Side-chain recognition between a minibinder and SAP18

The binder covered a surface of the histone deacetylase complex subunit SAP18, from Heterotrichida, built mainly of strands and loops. Leucine, proline and tyrosine side chains offered nonpolar patches there, among arginines and a glycine-containing loop. All structures and outcomes described here were computational predictions, and none was checked by experiment.

Target sequence: MDRRRIDRKKTCPLLLRVFWKEEQEISPESLKNRGNELEQDEVRLYTWKDATFREIADMLKEHIPGTRRKNAELNFYFIRPNLEGGLERKDIGTVNTIKRGEVDFMTLNQLRFVTGDYLGLTIKYTWNNLKDLYSV

Starting binder sequence: HKMTIKERKKETRKLRNKLKKILKEVEKLFAKMKPVSEEDRKFQFNAHWNLAAHLEQMIHTLEWLLEKLQEEQEERRERGGGGEEEEEEE

Here is the predicted structure of the unmutated complex.
């Protein structure tokens, strides 16, 4: 635990670029220009390598309304360079907004996040959430 | 000569702005480069991605430092300091 203990008051946070879509997956190819396309929704978070995915999901509540919906499924994956001059997707797993799961406790460091990795997020809603989204 | 908080913020902003200009130059460089093989394309893509990502992180670090300097300035104002930071003249 010695190298993974972070004094957040004294440590400069890392930049985590989060790209998100509702009900759709982000293709790696859509980010080939590093998110400069106008049709990509992006959130930039300041965080540390000991951040869990539960913590990341909680931070996203301030920025992304869908991550506050009851029983929404937050499907996370990395989008990162490969050895073939392109991008690849590396699946992480799902954080539910109210139910506890194993991904909650995984950290960026355990998943070997490095500078240049993007975090992709697909938000999937339950039927009740979709009804609320379109109601008047 | 010790720098005031105001001077530190100014110089930090200057450096951040220089890095932003360098990032734009990286974009221009890679927009002009035409790979002569598929292997060149792979290496150039990786180099471009890596350079841009690290420049963005360095810019972020300076923005974080600016936030910390702003917090320190506000703390001194709350202690009744007001105005400029105290300096040593030596």
């Amino acid at each position: 635990m010695d190298r993974r203990r972070i004094d957040r008051k004294k440590t400069c946070p890392l930049l985590l670029r989060v790209f998100w879509k509702e009900e759709q997956e982000i293709s790696p190819e859509s980010l080939k220009n590093r998110g400069n396309e106008l049709e990509q929704d992006e959130v930039r978070l300041y965080t540390w390598k000991d951040a869990t995915f539960r913590e990341i999901a909680d931070m996203l509540k301030e920025h992304i309304p869908g991550t506050r919906r009851k029983n929404a499924e937050l499907n996370f994956y990395f989008i990162r360079p490969n050895l073939e001059g392109g991008l690849e997707r590396k699946d992480i797993g799902t954080v539910n907004t109210i139910k506890r799961g194993e991904v909650d406790f995984m950290t960026l460091n355990q998943l070997r996040f490095v500078t240049g990795d993007y975090l992709g997020l697909t938000i999937k809603y339950t039927w009740n959430n979709l009804k609320d989204l379109y109601s008047v | 000569h010790k720098m005031t908080i105001k001077e530190r913020k100014k110089e930090t902003r200057k450096l951040r702005n220089k890095l932003k200009k360098i990032l734009k130059e990286v974009e221009k460089l890679f927009a002009k480069m035409k790979p002569v093989s598929e292997e060149d394309r792979k290496f150039q893509f990786n180099a471009h991605w890596n350079l841009a990502a690290h420049l963005e992180q360095m810019i972020h670090t300076l923005e974080w430092l600016l936030e910390k300097l702003q917090e320190e300035q506000e703390e001194r104002r709350e202690r009744g300091g007001g105005g400029e930071e105290e300096e040593e003249e030596e």

The 90-residue minibinder met this surface chiefly with its second helix. Its Phe45 and Trp49 lay around target Leu87, while its His60 and Trp64 lay farther along, around target Pro13. Each trial made one or more swaps in the best design so far, called the reference, and was compared with it.

The first trial combined Thr61Asn and Glu67Met in the second helix. Thr61 had rested on target Cys12, and Glu67 had grazed target Tyr46. The pair ranked about level with the reference and was not kept. Asn61 still lay against Cys12 and Met67 found no lasting partner, so the interface appeared little altered.

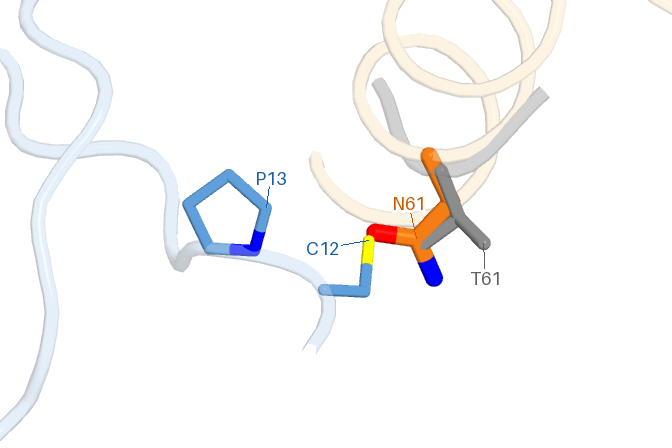
Thr61Asn is shown with target Cys12 and Pro13, with the old side chain in gray, the new one in orange and target residues in blue. Here and below, any dashes link polar atoms that lie close in one sampled model; the text follows the consensus of the predictions, so the two can differ.

The second trial paired Lys42Arg with Gln57Gly. Lys42 had lain against target Glu84 and Gly85, forming a salt bridge with the glutamate, and Gln57 had hydrogen-bonded to the backbone of target Leu15. Predicted affinity fell, and both swaps were dropped. Arg42 kept the packing without the salt bridge, while Gly57 made no steady contact. Either loss, or glycine's tendency to loosen a helix, could have been responsible.

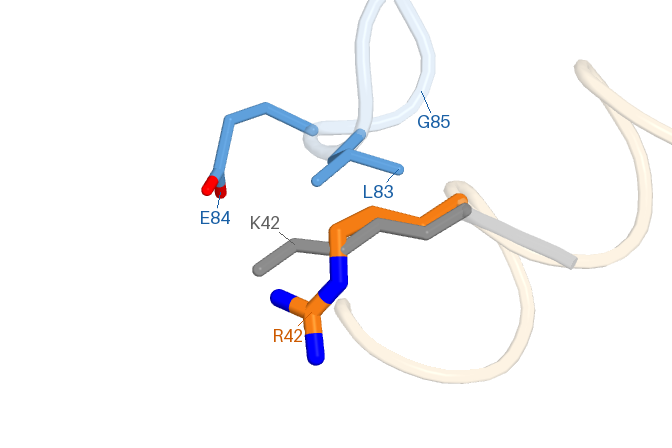
Lys42Arg is shown with target Leu83, Glu84 and Gly85.

Gln57Trp and His60Tyr came next. Besides the bond from Gln57 to target Leu15, they replaced a histidine that had hydrogen-bonded to the backbone of target Pro13 and touched Pro13, Leu15 and Tyr46. The calculation showed no real preference, and the reference stood. Trp57 lay on target Leu14 and Thr115, and Tyr60 on target Leu15, Arg44 and Tyr46. Aromatic packing may have offset the lost hydrogen bonds.

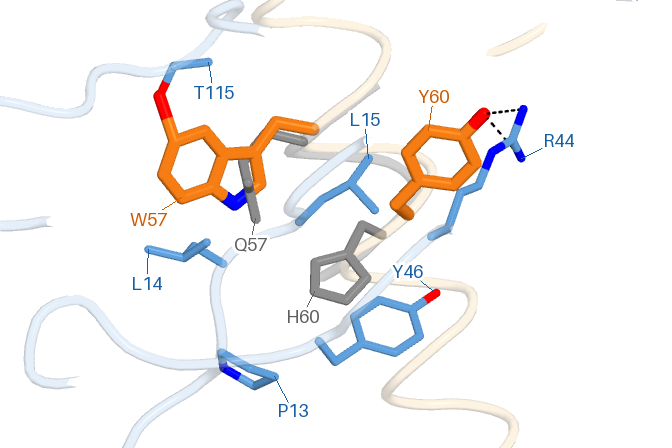
Gln57Trp and His60Tyr are shown with target Pro13, Leu14, Leu15, Arg44, Tyr46 and Thr115.

Asn50Ile changed a second-helix residue that had no regular contact with the target. The rank hardly moved, and the swap was set aside. Ile50 only brushed target Pro81 and Thr115, while binder Trp49 gained contact with target Lys32. These additions were probably too marginal to matter.

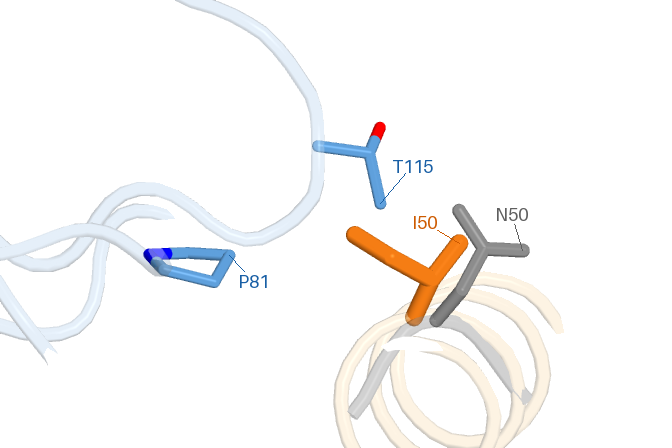
Asn50Ile is shown with target Pro81 and Thr115.

Met58Leu exchanged one nonpolar side chain for another in the same helix, where methionine had not engaged the target. The variant scored about the same as the reference and was not retained. Leucine also stayed clear of the target, and the position seemed to tolerate either residue.

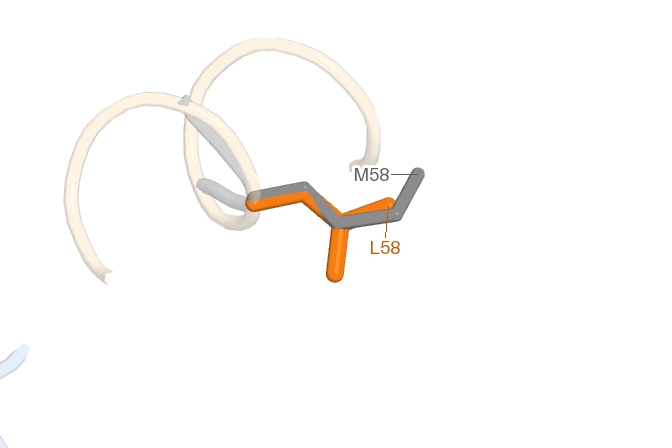
Met58Leu is shown, with no target residue near enough to draw.

Ala52Asp put a negative charge where the second helix had presented a methyl group to target Arg34. Predicted affinity was essentially unchanged, so alanine stayed. Asp52 formed a salt bridge with Arg34, binder His48 packed against that arginine, and binder Glu56 paired with target Arg44. However, binder Trp49 lost its hydrogen bond to the backbone of target Gly116. That loss, or the cost of stripping water from a carboxylate, may have cancelled the gains.

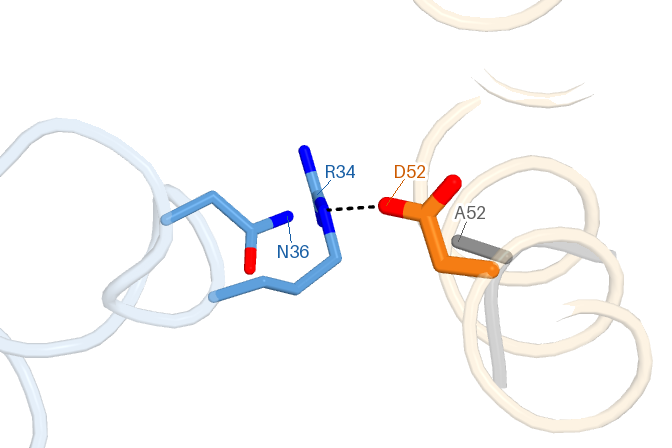
Ala52Asp is shown with target Arg34 and Asn36.

Phe45Lys replaced a second-helix ring that had lain across target Gly85, Gly86 and Leu87. The variant scored far below the reference and was discarded. It could not be placed on the target with confidence, so no new contacts could be assigned. Glycines leave the backbone accessible to a flat ring, and a flexible, charged lysine probably could not supply the same support.

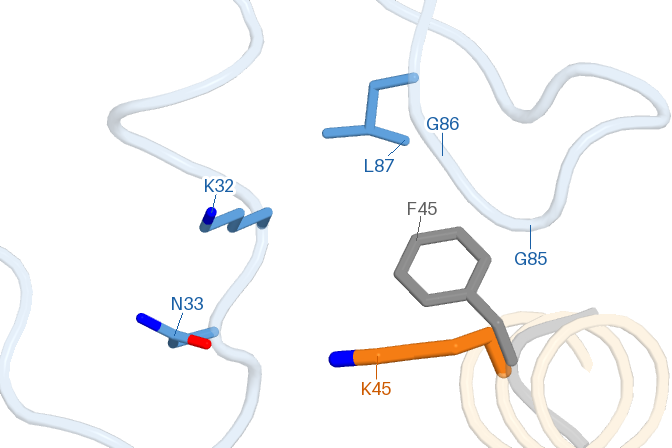
Phe45Lys is shown with target Lys32, Asn33, Gly85, Gly86 and Leu87.

In the first helix, Glu27Asp shortened a side chain that had formed a salt bridge with target Arg34. The calculation favored the swap, and this design became the reference. Asp27 made the same salt bridge, so the contacts alone did not explain the gain. A shorter side chain may have given up less freedom of movement on pairing.

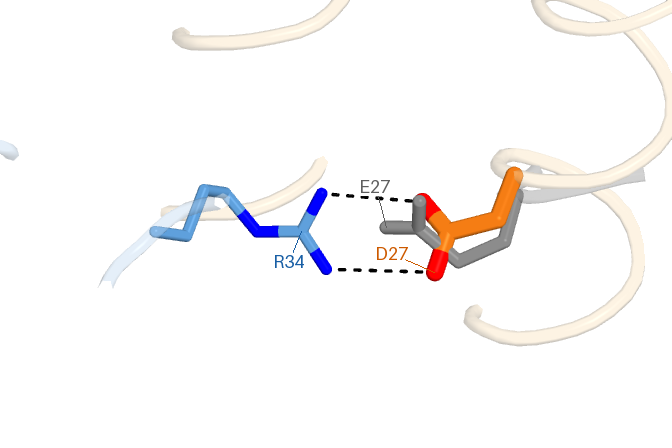
Glu27Asp is shown with target Arg34.

Asn46Ala removed a second-helix amide that, in the new reference, hydrogen-bonded to the backbone of target Asn82. The two designs ranked alike, and asparagine was retained. Ala46 had no persistent contact, which suggested that the bond had contributed little, perhaps because water could satisfy the same groups.

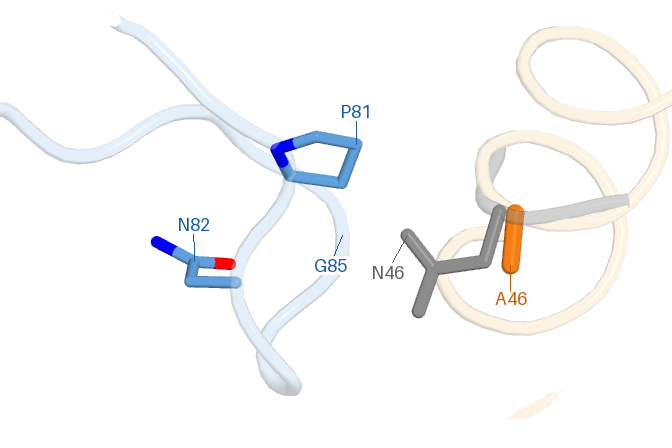
Asn46Ala is shown with target Pro81, Asn82 and Gly85.

Leu15Ile altered the branching of a residue in the binder's first helix that had no steady partner on the target. Predicted affinity stayed about where it was, and the swap was left behind. Isoleucine likewise remained outside the interface.

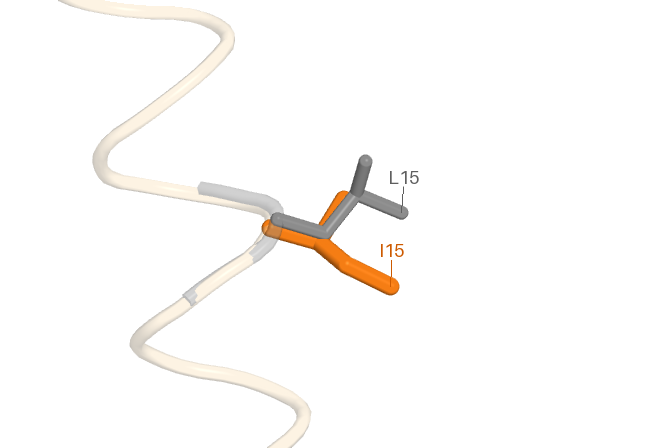
Binder Leu15Ile is shown, with no target residue within drawing range.

Lys34Glu reversed a charge in a binder loop, where lysine had made no sustained contact with the target. The calculation was indifferent, and the reference was kept. Glutamate found no partner either, and probably lay too far from the target for its charge to count.

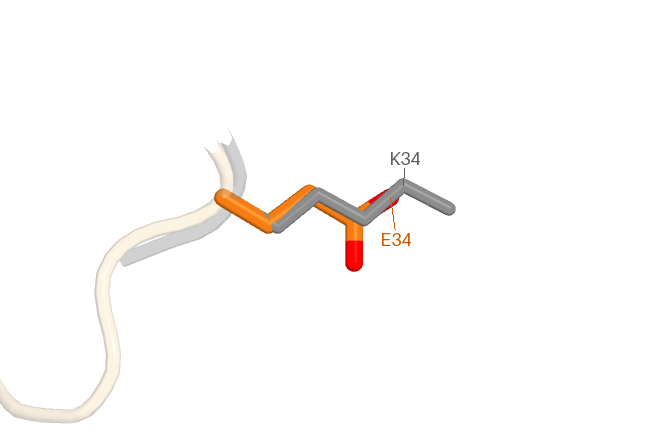
Binder Lys34Glu is shown, with no target residue close enough to appear.

Glu67Leu returned to the second-helix glutamate that had only skimmed target Tyr46. This design was expected to be a stronger binder and became the reference, carrying Asp27 with it. Leu67 packed against Tyr46, plausibly because a nonpolar side chain suited the ring better than a carboxylate. Methionine had not held this contact when tried alongside Thr61Asn, so shape may have mattered as well as hydrophobicity.

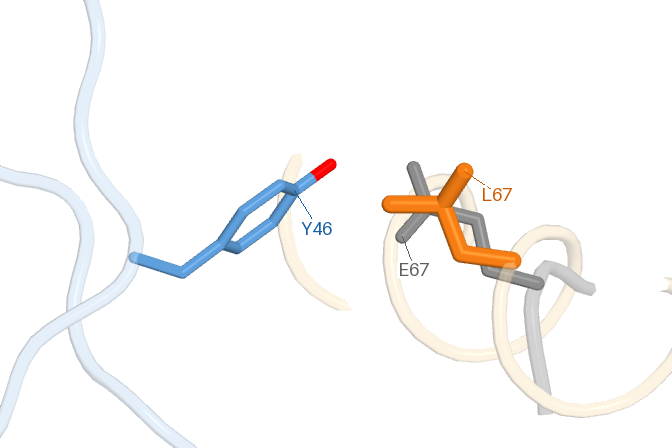
Glu67Leu is shown with target Tyr46.

Lys34Glu was then tried in the design carrying Leu67, where the binder's loop lysine still lacked a target partner. It scored on a par with the reference and was not adopted. As before, the glutamate stayed out of the interface.

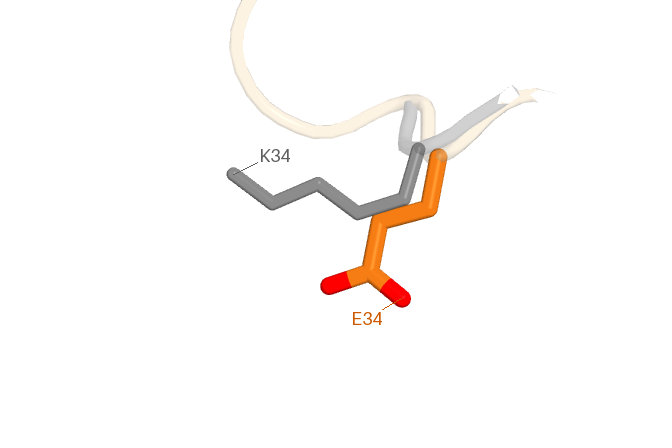
Binder Lys34Glu is shown, with no target residue near enough to include.

His60Val and Thr61Asn changed neighbors in the second helix. In the reference, His60 touched target Leu15 and Tyr46, and Thr61 touched target Cys12. Predicted affinity rose, and both swaps passed into a new reference. Val60 and Asn61 kept those partners, but the surrounding contacts shifted. Binder Gln57 gained a hydrogen bond to the backbone of target Pro13, binder Trp64 gained packing against target Lys10 and Thr11, and both Trp64 and Leu67 lost their packing on target Tyr46. The compact valine may have let the helix settle differently. Thr61Asn had brought no gain in its earlier pairing, but neither swap was tested alone, so the credit belonged to the pair.

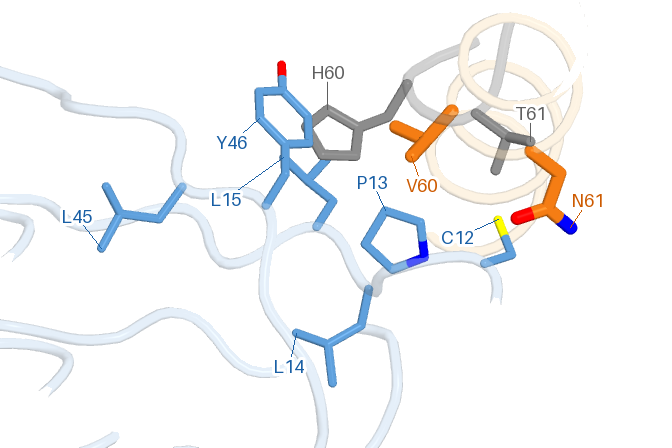
His60Val and Thr61Asn are shown with target Cys12, Pro13, Leu14, Leu15, Leu45 and Tyr46.

Val60Tyr placed an aromatic ring where valine had sat against target Leu15 and Tyr46. The variant ranked far worse, and valine stayed. Tyr60 touched the same residues, but binder Gln57 lost its bond to target Pro13, and binder Trp64 left target Lys10 and Thr11 for Tyr46. A hydrogen bond from binder Asn46 to the backbone of target Asn82 and packing of binder Trp49 on target Lys32 did not compensate. The bulky ring probably undid the helix's new seating. Tyrosine had been tolerated when it replaced histidine alongside Gln57Trp, so its cost seemed to depend on its neighbors and on the residue it displaced.

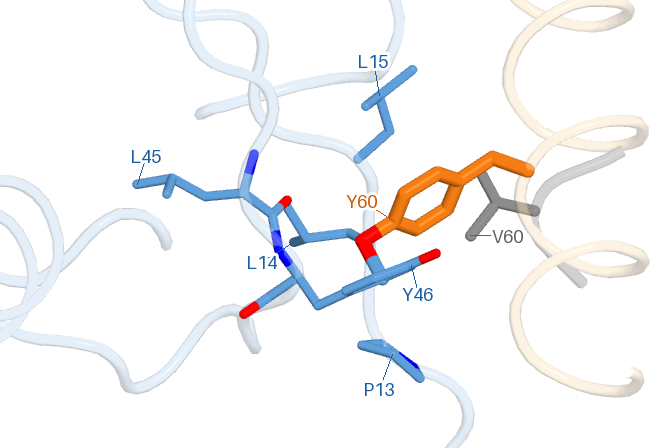
Val60Tyr is shown with target Pro13, Leu14, Leu15, Leu45 and Tyr46.

Glu56Ser removed a second-helix carboxylate that had formed salt bridges with target Arg17 and Arg34. The swap was disfavored by the calculation and was not kept. Ser56 made only glancing contact with target Leu15. Binder Trp49 also lost its hydrogen bond to target Gly116, and binder Gln57 its packing on target Leu14. Serine lacked the charge and reach to pair with the arginines, and those pairings may have steadied the nearby contacts.

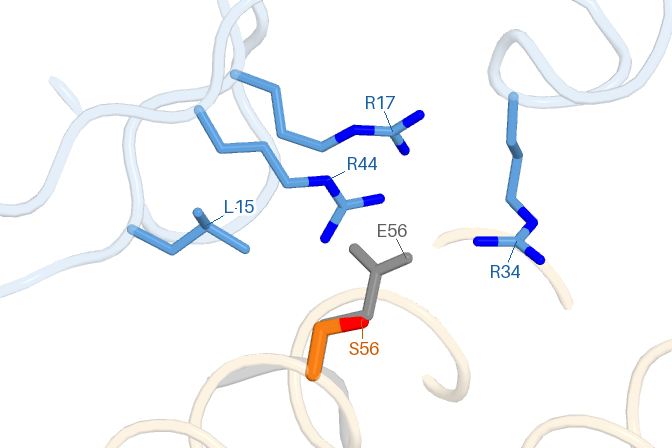
Glu56Ser is shown with target Leu15, Arg17, Arg34 and Arg44.

The best design overall carried Glu27Asp, His60Val, Thr61Asn and Glu67Leu. It ranked far better than the starting design, and its interface was predicted with confidence.

Final binder sequence: HKMTIKERKKETRKLRNKLKKILKEVDKLFAKMKPVSEEDRKFQFNAHWNLAAHLEQMIVNLEWLLLKLQEEQEERRERGGGGEEEEEEE

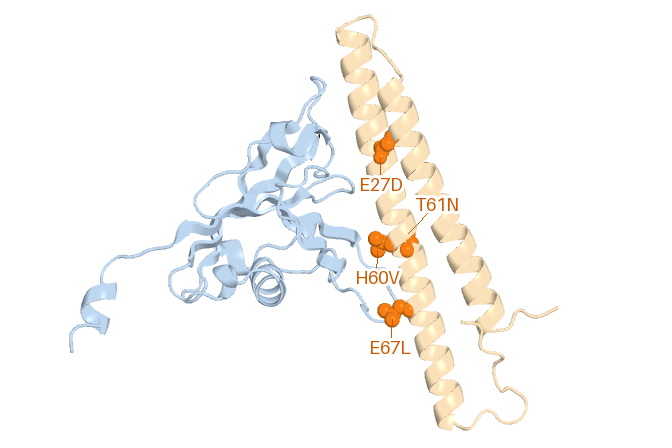
The whole final complex is shown with the target in pale blue, the binder in pale orange and the side chains that differ from the start as orange spheres.

Against this target, the predictions favored a helix presenting aromatic side chains at well-separated sites. Binder Phe45 covered target Gly85, Gly86 and Leu87, binder Trp49 lay among target Arg34, Pro81, Leu87 and Tyr118, and binder Trp64 spanned target Lys10 to Pro13. The tryptophans were never swapped, so their importance was inferred from contacts alone. The target's arginines were best met by acidic residues, with aspartate at binder position 27 facing Arg34 and glutamate at 56 reaching both Arg17 and Arg34.

The calculation also preferred a compact valine at binder position 60 together with asparagine at 61, an arrangement in which Gln57 bonded to the target backbone at Pro13 and Leu15. Leucine was favored at 67, although its contact with target Tyr46 did not survive into the final design. The changes to avoid, by these predictions, were lysine at 45, serine at 56, tyrosine in place of Val60, and glycine at 57 combined with arginine at 42. An extra acidic residue at 52 and swaps away from the interface brought no predicted benefit.